# Mutations in an antibody Fv against a DUF3037 domain-containing protein

The target was a DUF3037 domain-containing protein from Bacteroidota.

Target sequence: MPEKTLYEYAVVRLVPRVEREEFINVGVALYCRKNRFANVLFHIDETRAHLLCPDVDLEMIRKHLESFVKICVGDKDGGKLATLDLTERFRWLTANRSTVIQCSPVHPGLCNDPAVTLQLLFEKLVL

Starting Fv, with heavy (HC) and light (LC) chains each numbered sequentially: VH: QVQLQESGPGLVKPSETLSLTCTVSGFSVSGYFLHWVRQAPGKGLEWLGVIRGDGNTKYNTPFTSRLTISVDTSKNQFSLKLSSVTAADTAVYYCARSIAGGLAHWGQGTLVTVSS VL: EIVLTQSPDFQSVTPKEKVTITCRASQSVSPFLHWYQQKPDQSPKLLIKHIFQSVSGIPSRFSGSGSGTDFTLTINSLEAEDAATYYCQQSLKGPYTFGQGTKLEIK

Structure prediction before any mutation:
Amino acid sequence: MPEKTLYEYAVVRLVPRVEREEFINVGVALYCRKNRFANVLFHIDETRAHLLCPDVDLEMIRKHLESFVKICVGDKDGGKLATLDLTERFRWLTANRSTVIQCSPVHPGLCNDPAVTLQLLFEKLVL
Amino acid sequence: QVQLQESGPGLVKPSETLSLTCTVSGFSVSGYFLHWVRQAPGKGLEWLGVIRGDGNTKYNTPFTSRLTISVDTSKNQFSLKLSSVTAADTAVYYCARSIAGGLAHWGQGTLVTVSS
Amino acid sequence: EIVLTQSPDFQSVTPKEKVTITCRASQSVSPFLHWYQQKPDQSPKLLIKHIFQSVSGIPSRFSGSGSGTDFTLTINSLEAEDAATYYCQQSLKGPYTFGQGTKLEIK
């Protein structure tokens, strides 16, 4: 019998001018405690980003997203936040913030393999 | 512990169908992204297609009309059928499993020669 | 389809030197860029996933960097066993595509 596990995900949003509250989806962050899994996939559609904000600094945004990924996976180059435990890293990353990179509310689901689920959600919600 | 192994005939006549099976161990074929990749002698790697965790397939554009990828859950296998082969289809064929798009696990490959 | 162009096609290298191989994509693929090593008569082996992420069992001398369309594989102190062909691969959009390969030889 395949055994499904609980996962949580959030959509990662680019909000170029926080005060305007306009955004595009640029990623998905997914967490599964049972599998000890946390990861983020991201991609910026540069055409859509520039249509939203012609002056957006995409290189700065990519660096923020790379730091977001490094914290999420606990990479050695992710600083002190990346040394937190898996659950704390995900909760910190998905907390409400008024920054250029924000997350949607967290959504629960059931999966067989969280890495596969992350890829499917990313394709559906971002690409 | 994750292993993939290709099997099938090493010689196929032109215009016939090339048929290969990948037998896997250490995981169930259902629920993973499973790929076929080939390499003509002395050439680079060419992605043929994938069967996805949701059961959908995607094929490289030149192969859309000739290629079928399928799974057999009861045998823990997935397969490739390439119809109407020519000498240009002579290659080493690999099966592989991806994790978020990176092909992390590969079979050892099997050479298929298309010759009359 | 997304074309990946590697540079150089071939490089003769001295042990213990730093080696870099570049991969340029025809459009942005970040972060869906992966690196493989293939030795003669062997299947490819994943070295680096998602630009920079380490893969279990891969020596730490291999590292990756880059963003957008320009990516680099670095071997920080080449060893004789690193003689192989190296490929980049993108997984942003189907069809997945590989670079044409870079062959490294010793001396």
């Amino acid at each position: 019998m395949p055994e499904k596990t609980l996962y949580e995900y959030a959509v990662v949003r680019l909000v170029p001018r926080v005060e305007r509250e306009e955004f595009i989806n640029v990623g998905v962050a997914l967490y599964c405690r049972k599998n000890r899994f946390a990861n983020v996939l991201f991609h910026i559609d540069e055409t859509r980003a520039h249509l939203l904000c012609p002056d957006v600094d995409l290189e700065m945004i990519r660096k923020h997203l790379e730091s977001f990924v490094k914290i999420c996976v606990g990479d050695k180059d992710g600083g002190k936040l990346a040394t937190l435990d898996l659950t704390e890293r995900f909760r910190w990353l998905t907390a409400n913030r008024s920054t250029v990179i924000q997350c949607s509310p967290v959504h629960p689901g059931l999966c067989n393999d969280p890495a596969v689920t992350l890829q499917l959600l990313f394709e559906k919600l971002v690409l | 512990q994750v292993q993939l192994q290709e099997s099938g005939p090493g010689l196929v006549k032109p215009s016939e169908t090339l048929s290969l099976t990948c037998t896997v161990s250490g995981f169930s074929v259902s629920g993973y992204f499973l790929h076929w990749v080939r390499q003509a002698p002395g050439k680079g790697l060419e992605w043929l297609g994938v069967i996805r965790g949701d059961g959908n397939t995607k094929y490289n554009t030149p192969f859309t009309s000739r290629l079928t990828i399928s799974v057999d859950t009861s045998k823990n296998q997935f397969s490739l059928k390439l119809s109407s082969v020519t000498a240009a289809d002579t290659a080493v064929y690999y099966c592989a499993r991806s994790i978020a798009g990176g092909l992390a696990h590969w079979g050892q490959g099997t050479l298929v020669t298309v010759s009359s | 389809e997304i074309v990946l162009t590697q540079s150089p096609d071939f490089q003769s290298v001295t042990p213990k030197e730093k080696v870099t191989i570049t991969c340029r994509a025809s459009q942005s693929v970040s972060p869906f860029l992966h690196w493989y090593q293939q030795k003669p008569d062997q299947s490819p082996k994943l070295l680096i996933k998602h630009i920079f992420q380490s893969v279990s069992g891969i020596p730490s001398r291999f590292s990756g960097s880059g963003s957008g369309t320009d990516f680099t594989l670095t071997i920080n102190s080449l060893e004789a066993e690193d003689a192989a062909t190296y490929y980049c691969q993108q997984s942003l959009k189907g069809p997945y595509t590989f670079g044409q390969g870079t062959k490294l030889e010793i001396k």

All structures and binding changes described here were predicted by computation, not observed experimentally.

## CDR-L1 and the aromatic contacts

The first step introduced LC S28N, at a serine that only grazed target H43, E46 and R62. The mutation was predicted to be inconsequential, and the parent sequence stayed unchanged. Asparagine brushed the same residues and target I44, suggesting a peripheral position.

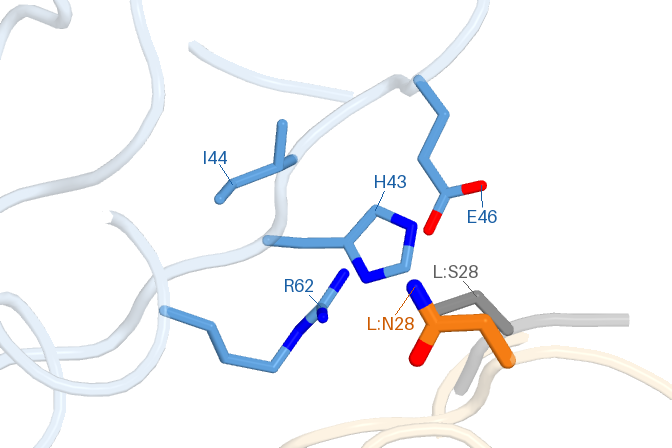
LC S28N, with the old side chain in gray, the new one in orange, and target H43, I44, E46 and R62 in blue. Here and below, any dashes link polar atoms that lie close in one sampled model; some don't hold up in repeat predictions, and the text doesn't count them.

HC F33V and LC F52T replaced two phenylalanines, the first lying against target V116, Q119 and L120, the second against K70. The computed verdict was greatly reduced binding. The variant could not be placed reliably on the target. Lost aromatic packing was a plausible cause, though neither mutation was isolated.

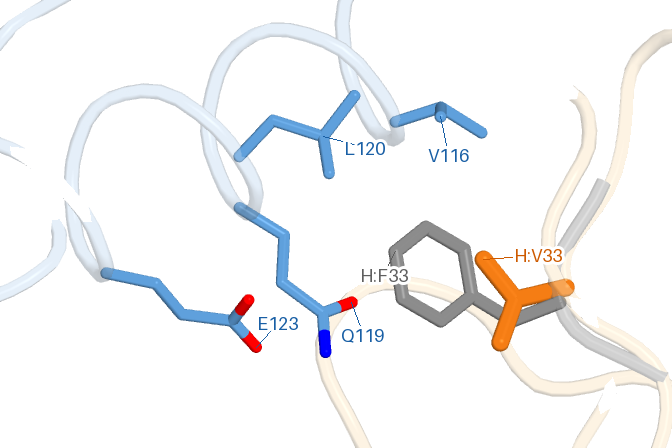
HC F33V, overlaid on the parent's pose, with target V116, Q119, L120 and E123.

HC G31H was paired with HC R52N. The glycine had skimmed target V116, and the arginine had formed a salt bridge with target E123. This variant was predicted to bind worse. No dependable pose emerged, but removing the charge pair may have contributed.

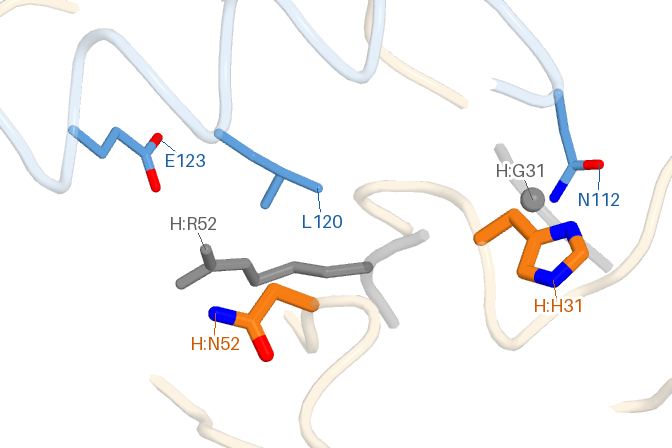
HC G31H and HC R52N with target N112, L120 and E123.

LC S28G and LC Y96R changed the serine near target H43, E46 and R62 and a tyrosine hydrogen-bonded to target Q119. Swapped into the parent sequence, they severely impaired modelled binding. The geometry was uncertain, although the earlier tolerance at LC 28 cast more suspicion on exchanging the tyrosine for a charged side chain.

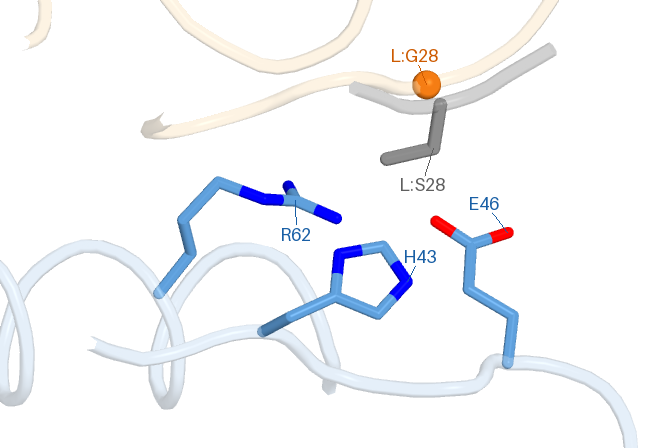
LC S28G with target H43, E46 and R62.

## The HC loops along target N112 to E123

The next step combined HC G31D and HC I99E, at residues in marginal contact with target V116 and A115, respectively. The pair was predicted to be strongly beneficial and entered the parent sequence. HC D31 hydrogen-bonded to target N112, whose amide can donate to a carboxylate, while HC E99 still only grazed A115. Elsewhere, LC F52 gained packing against target V73, and LC S30 lost a backbone hydrogen bond to target H43. The N112 bond offered a likely explanation, but the credit could not be divided.

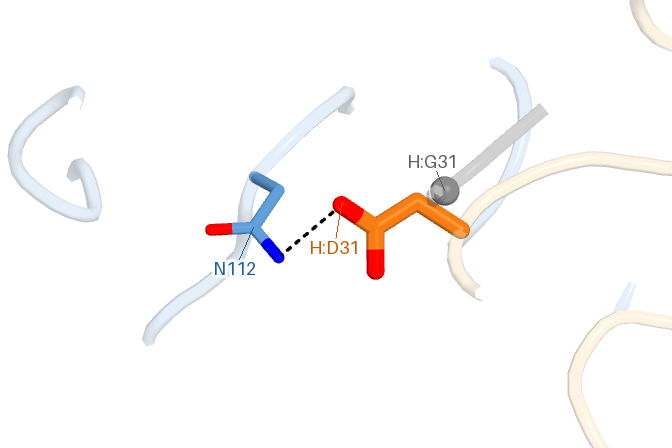
HC G31D with target N112.

HC F33I, made alone, replaced the ring then covering target V116, Q119, L120 and E123. The predicted result was sharply reduced binding. Although no reliable pose was obtained, the loss suggested that a smaller, branched hydrophobe could not substitute for a broad ring on this helix.

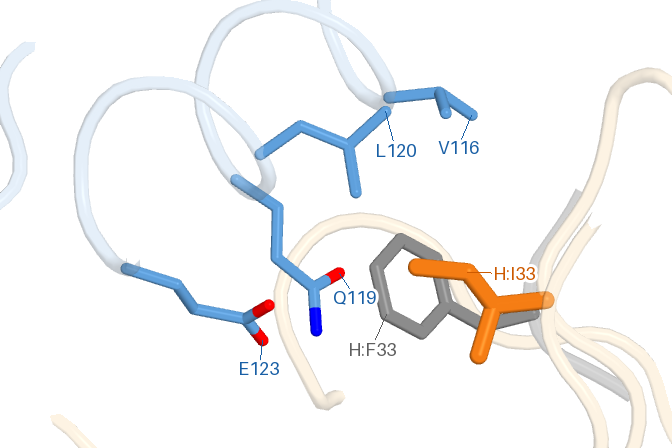
HC F33I with target V116, Q119, L120 and E123.

HC G53P altered a glycine with no persistent target contact. The variant was expected to bind far better and became the parent sequence. Proline touched target V116 and L120 only lightly, which hardly explained so large a gain. It may have stiffened the loop carrying the neighboring HC R52.

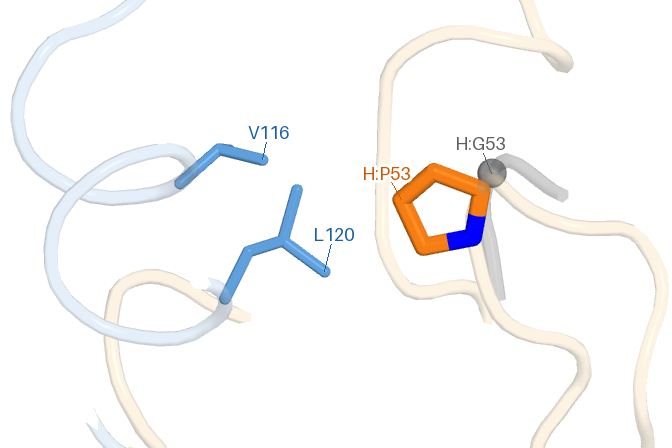
HC G53P with target V116 and L120.

HC R52S and HC S98R replaced the salt-bridge partner of target E123 and a serine at the fringe of target Q119. Together they greatly weakened predicted binding. HC S52 made no lasting contact, and HC R98 merely brushed Q119 and E123, so the relocated positive charge apparently could not replace the bridge.

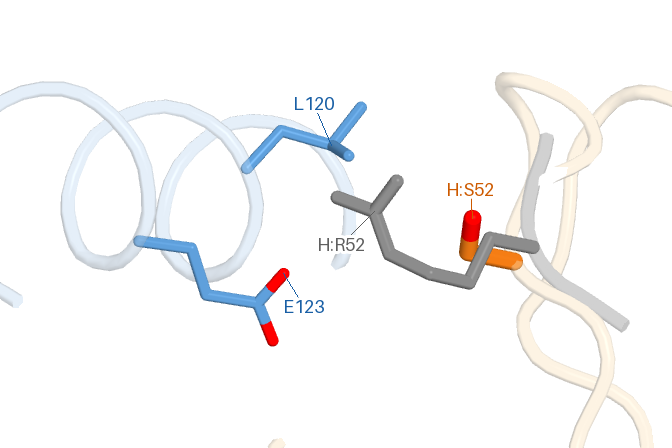
HC R52S with target L120 and E123.

## The LC loops beside target N39 to I44

LC Q53L exchanged a glutamine that hydrogen-bonded to target N39. The calculation judged it detrimental. Leucine made only glancing contact with target V69 and V73. HC A100 gained packing against target L41, while LC F52 lost its packing against target D75. Leucine's inability to keep the hydrogen bond probably mattered.

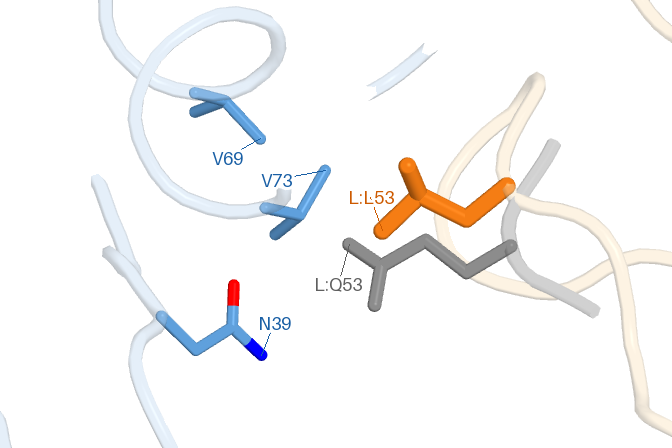
LC Q53L with target N39, V69 and V73.

LC S30Q and LC P31I changed a serine hydrogen-bonded to target E66 and a proline resting on target F42. The verdict was improved binding in the model, and both mutations were carried forward. LC Q30 lay against target H43 and hydrogen-bonded to it and to the I44 backbone, while LC I31 covered target L41 and F42. HC A100 also gained packing against L41, whereas LC F32 lost it and LC S67 lost a hydrogen bond to E66. A longer polar side chain beside a larger hydrophobe seemed to suit this strand, though their contributions were not separated.

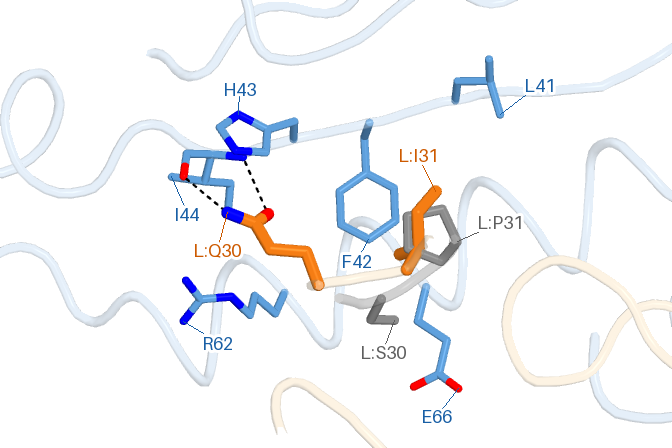
LC S30Q and LC P31I with target L41, F42, H43, I44, R62 and E66.

LC Q53P again replaced the glutamine bonded to target N39. This variant was predicted to bind far worse. Proline held no stable contact, LC H50 lost its packing against target L41, and LC F52 lost its packing against target V69 and D75. Like leucine, proline removed the hydrogen bond, but it may also have distorted the loop, which would explain the larger penalty.

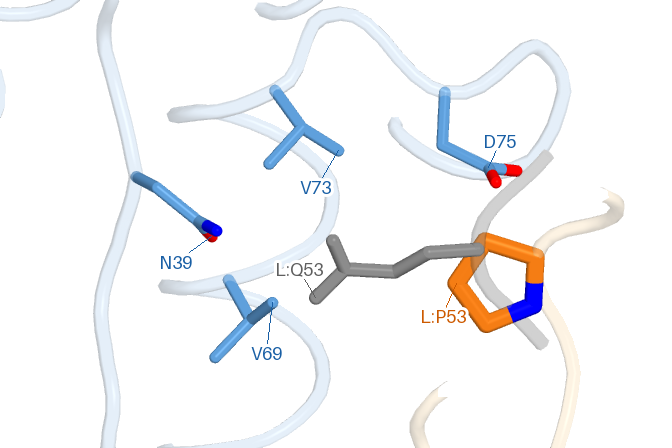
LC Q53P with target N39, V69, V73 and D75.

## Both chains around the target helices

HC Y32V was combined with LC F32H. The tyrosine had hydrogen-bonded to target D113 and lain against D113 and V116, and the phenylalanine had rested on target F122. In the parent sequence, the pair impaired computed binding. HC V32 retained only V116, while LC H32 kept F122 and added a hydrogen bond to the target F42 backbone. HC R97 gained a salt bridge with D113, and HC A100 lost a backbone hydrogen bond to target Q119. The new polar contacts apparently did not offset the losses.

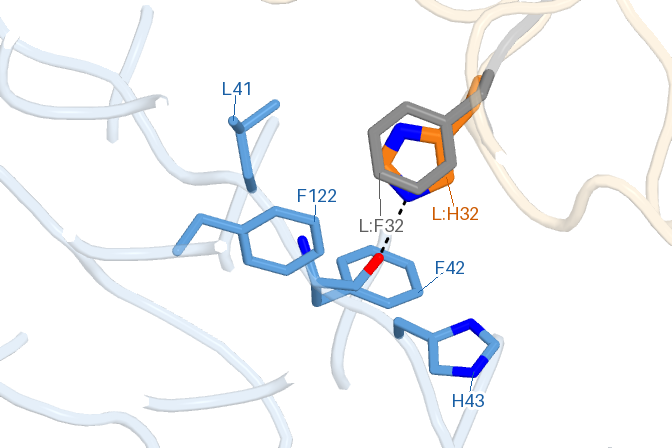
LC F32H with target L41, F42, H43 and F122.

HC F33T and LC Y96A replaced the ring over target V116, Q119 and L120 and a tyrosine that by then only skimmed Q119. The combination was predicted to be highly detrimental. Neither new residue kept a consistent contact. The result agreed with the earlier HC F33 substitutions, although LC Y96A may have added to the loss.

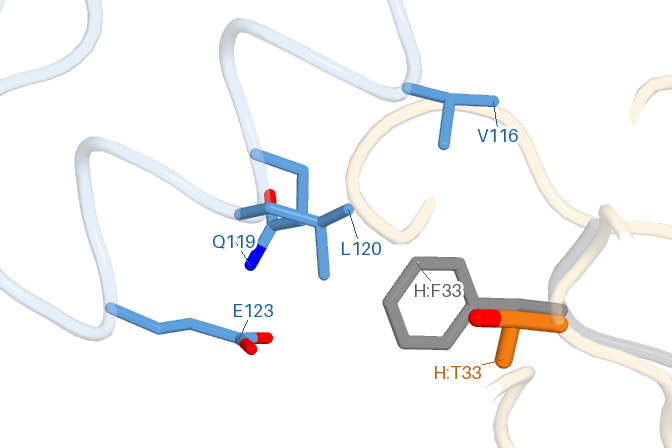
HC F33T with target V116, Q119, L120 and E123.

HC E99M and LC F52Y changed a glutamate lightly touching target A115 and Q119 and a ring set against target V69, K70 and D75. The modelled outcome was reduced binding. HC M99 settled against A115, but LC Y52 retained only K70. Either the added hydroxyl or the lost negative charge could have been responsible.

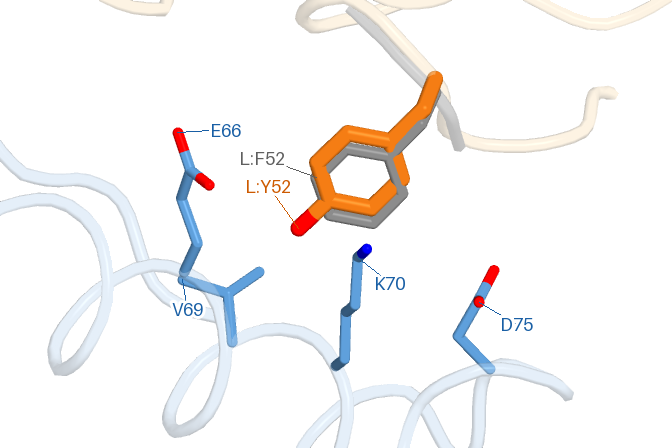
LC F52Y with target E66, V69, K70 and D75.

HC R52F changed only the arginine paired with target E123. The variant was expected to bind much worse. Phenylalanine found no lasting contact, and on the other chain LC F52 lost its packing against target V69. As with asparagine and serine at HC 52, the missing salt bridge was the likely cause.

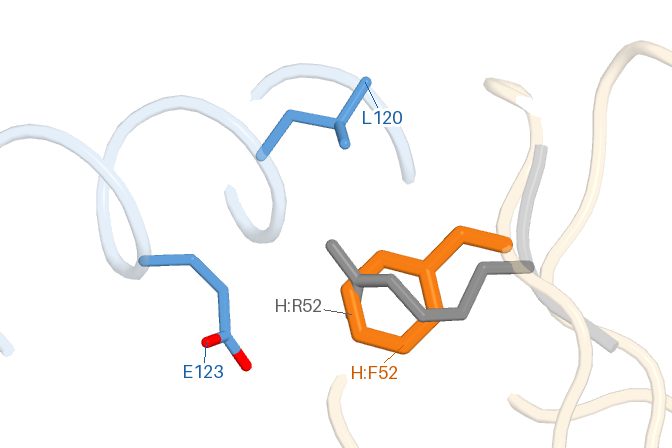
HC R52F with target L120 and E123.

## The interface as a whole

The best design carried HC G31D, G53P and I99E with LC S30Q and P31I. Its interface was modelled with confidence, and it was predicted to bind far better than the starting Fv.

Final sequence: VH: QVQLQESGPGLVKPSETLSLTCTVSGFSVSDYFLHWVRQAPGKGLEWLGVIRPDGNTKYNTPFTSRLTISVDTSKNQFSLKLSSVTAADTAVYYCARSEAGGLAHWGQGTLVTVSS VL: EIVLTQSPDFQSVTPKEKVTITCRASQSVQIFLHWYQQKPDQSPKLLIKHIFQSVSGIPSRFSGSGSGTDFTLTINSLEAEDAATYYCQQSLKGPYTFGQGTKLEIK

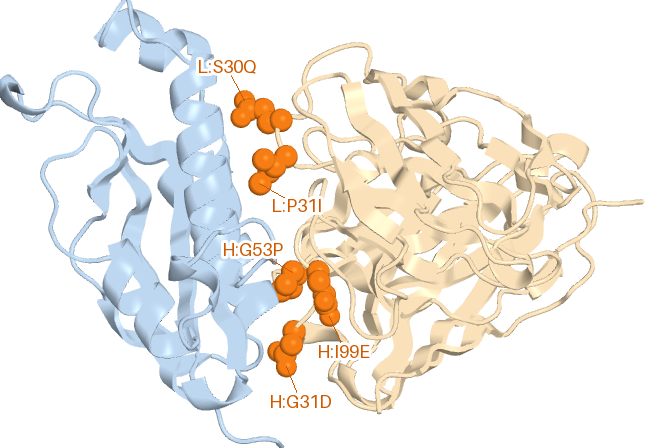
The final complex, with the target in pale blue, the Fv in pale orange, and side chains differing from the start as orange spheres.

Along the target helix from A115 to E123, the predictions favored phenylalanine at HC 33 over V116, Q119 and L120, arginine at HC 52 opposite E123, and proline at HC 53. Beside target N39, they favored a hydrogen-bonding glutamine at LC 53. Single mutations supported each of these preferences.

Paired mutations gave less certain support to acidic residues at HC 31, near target N112, and at HC 99. They likewise favored glutamine at LC 30 and isoleucine at LC 31 along target L41 to I44, tyrosine at HC 32 against target D113, and phenylalanine at LC 52 against target V69, K70 and D75. The predictions argued against shrinking the interface aromatics, removing the charge at HC 52, and placing leucine or especially proline at LC 53.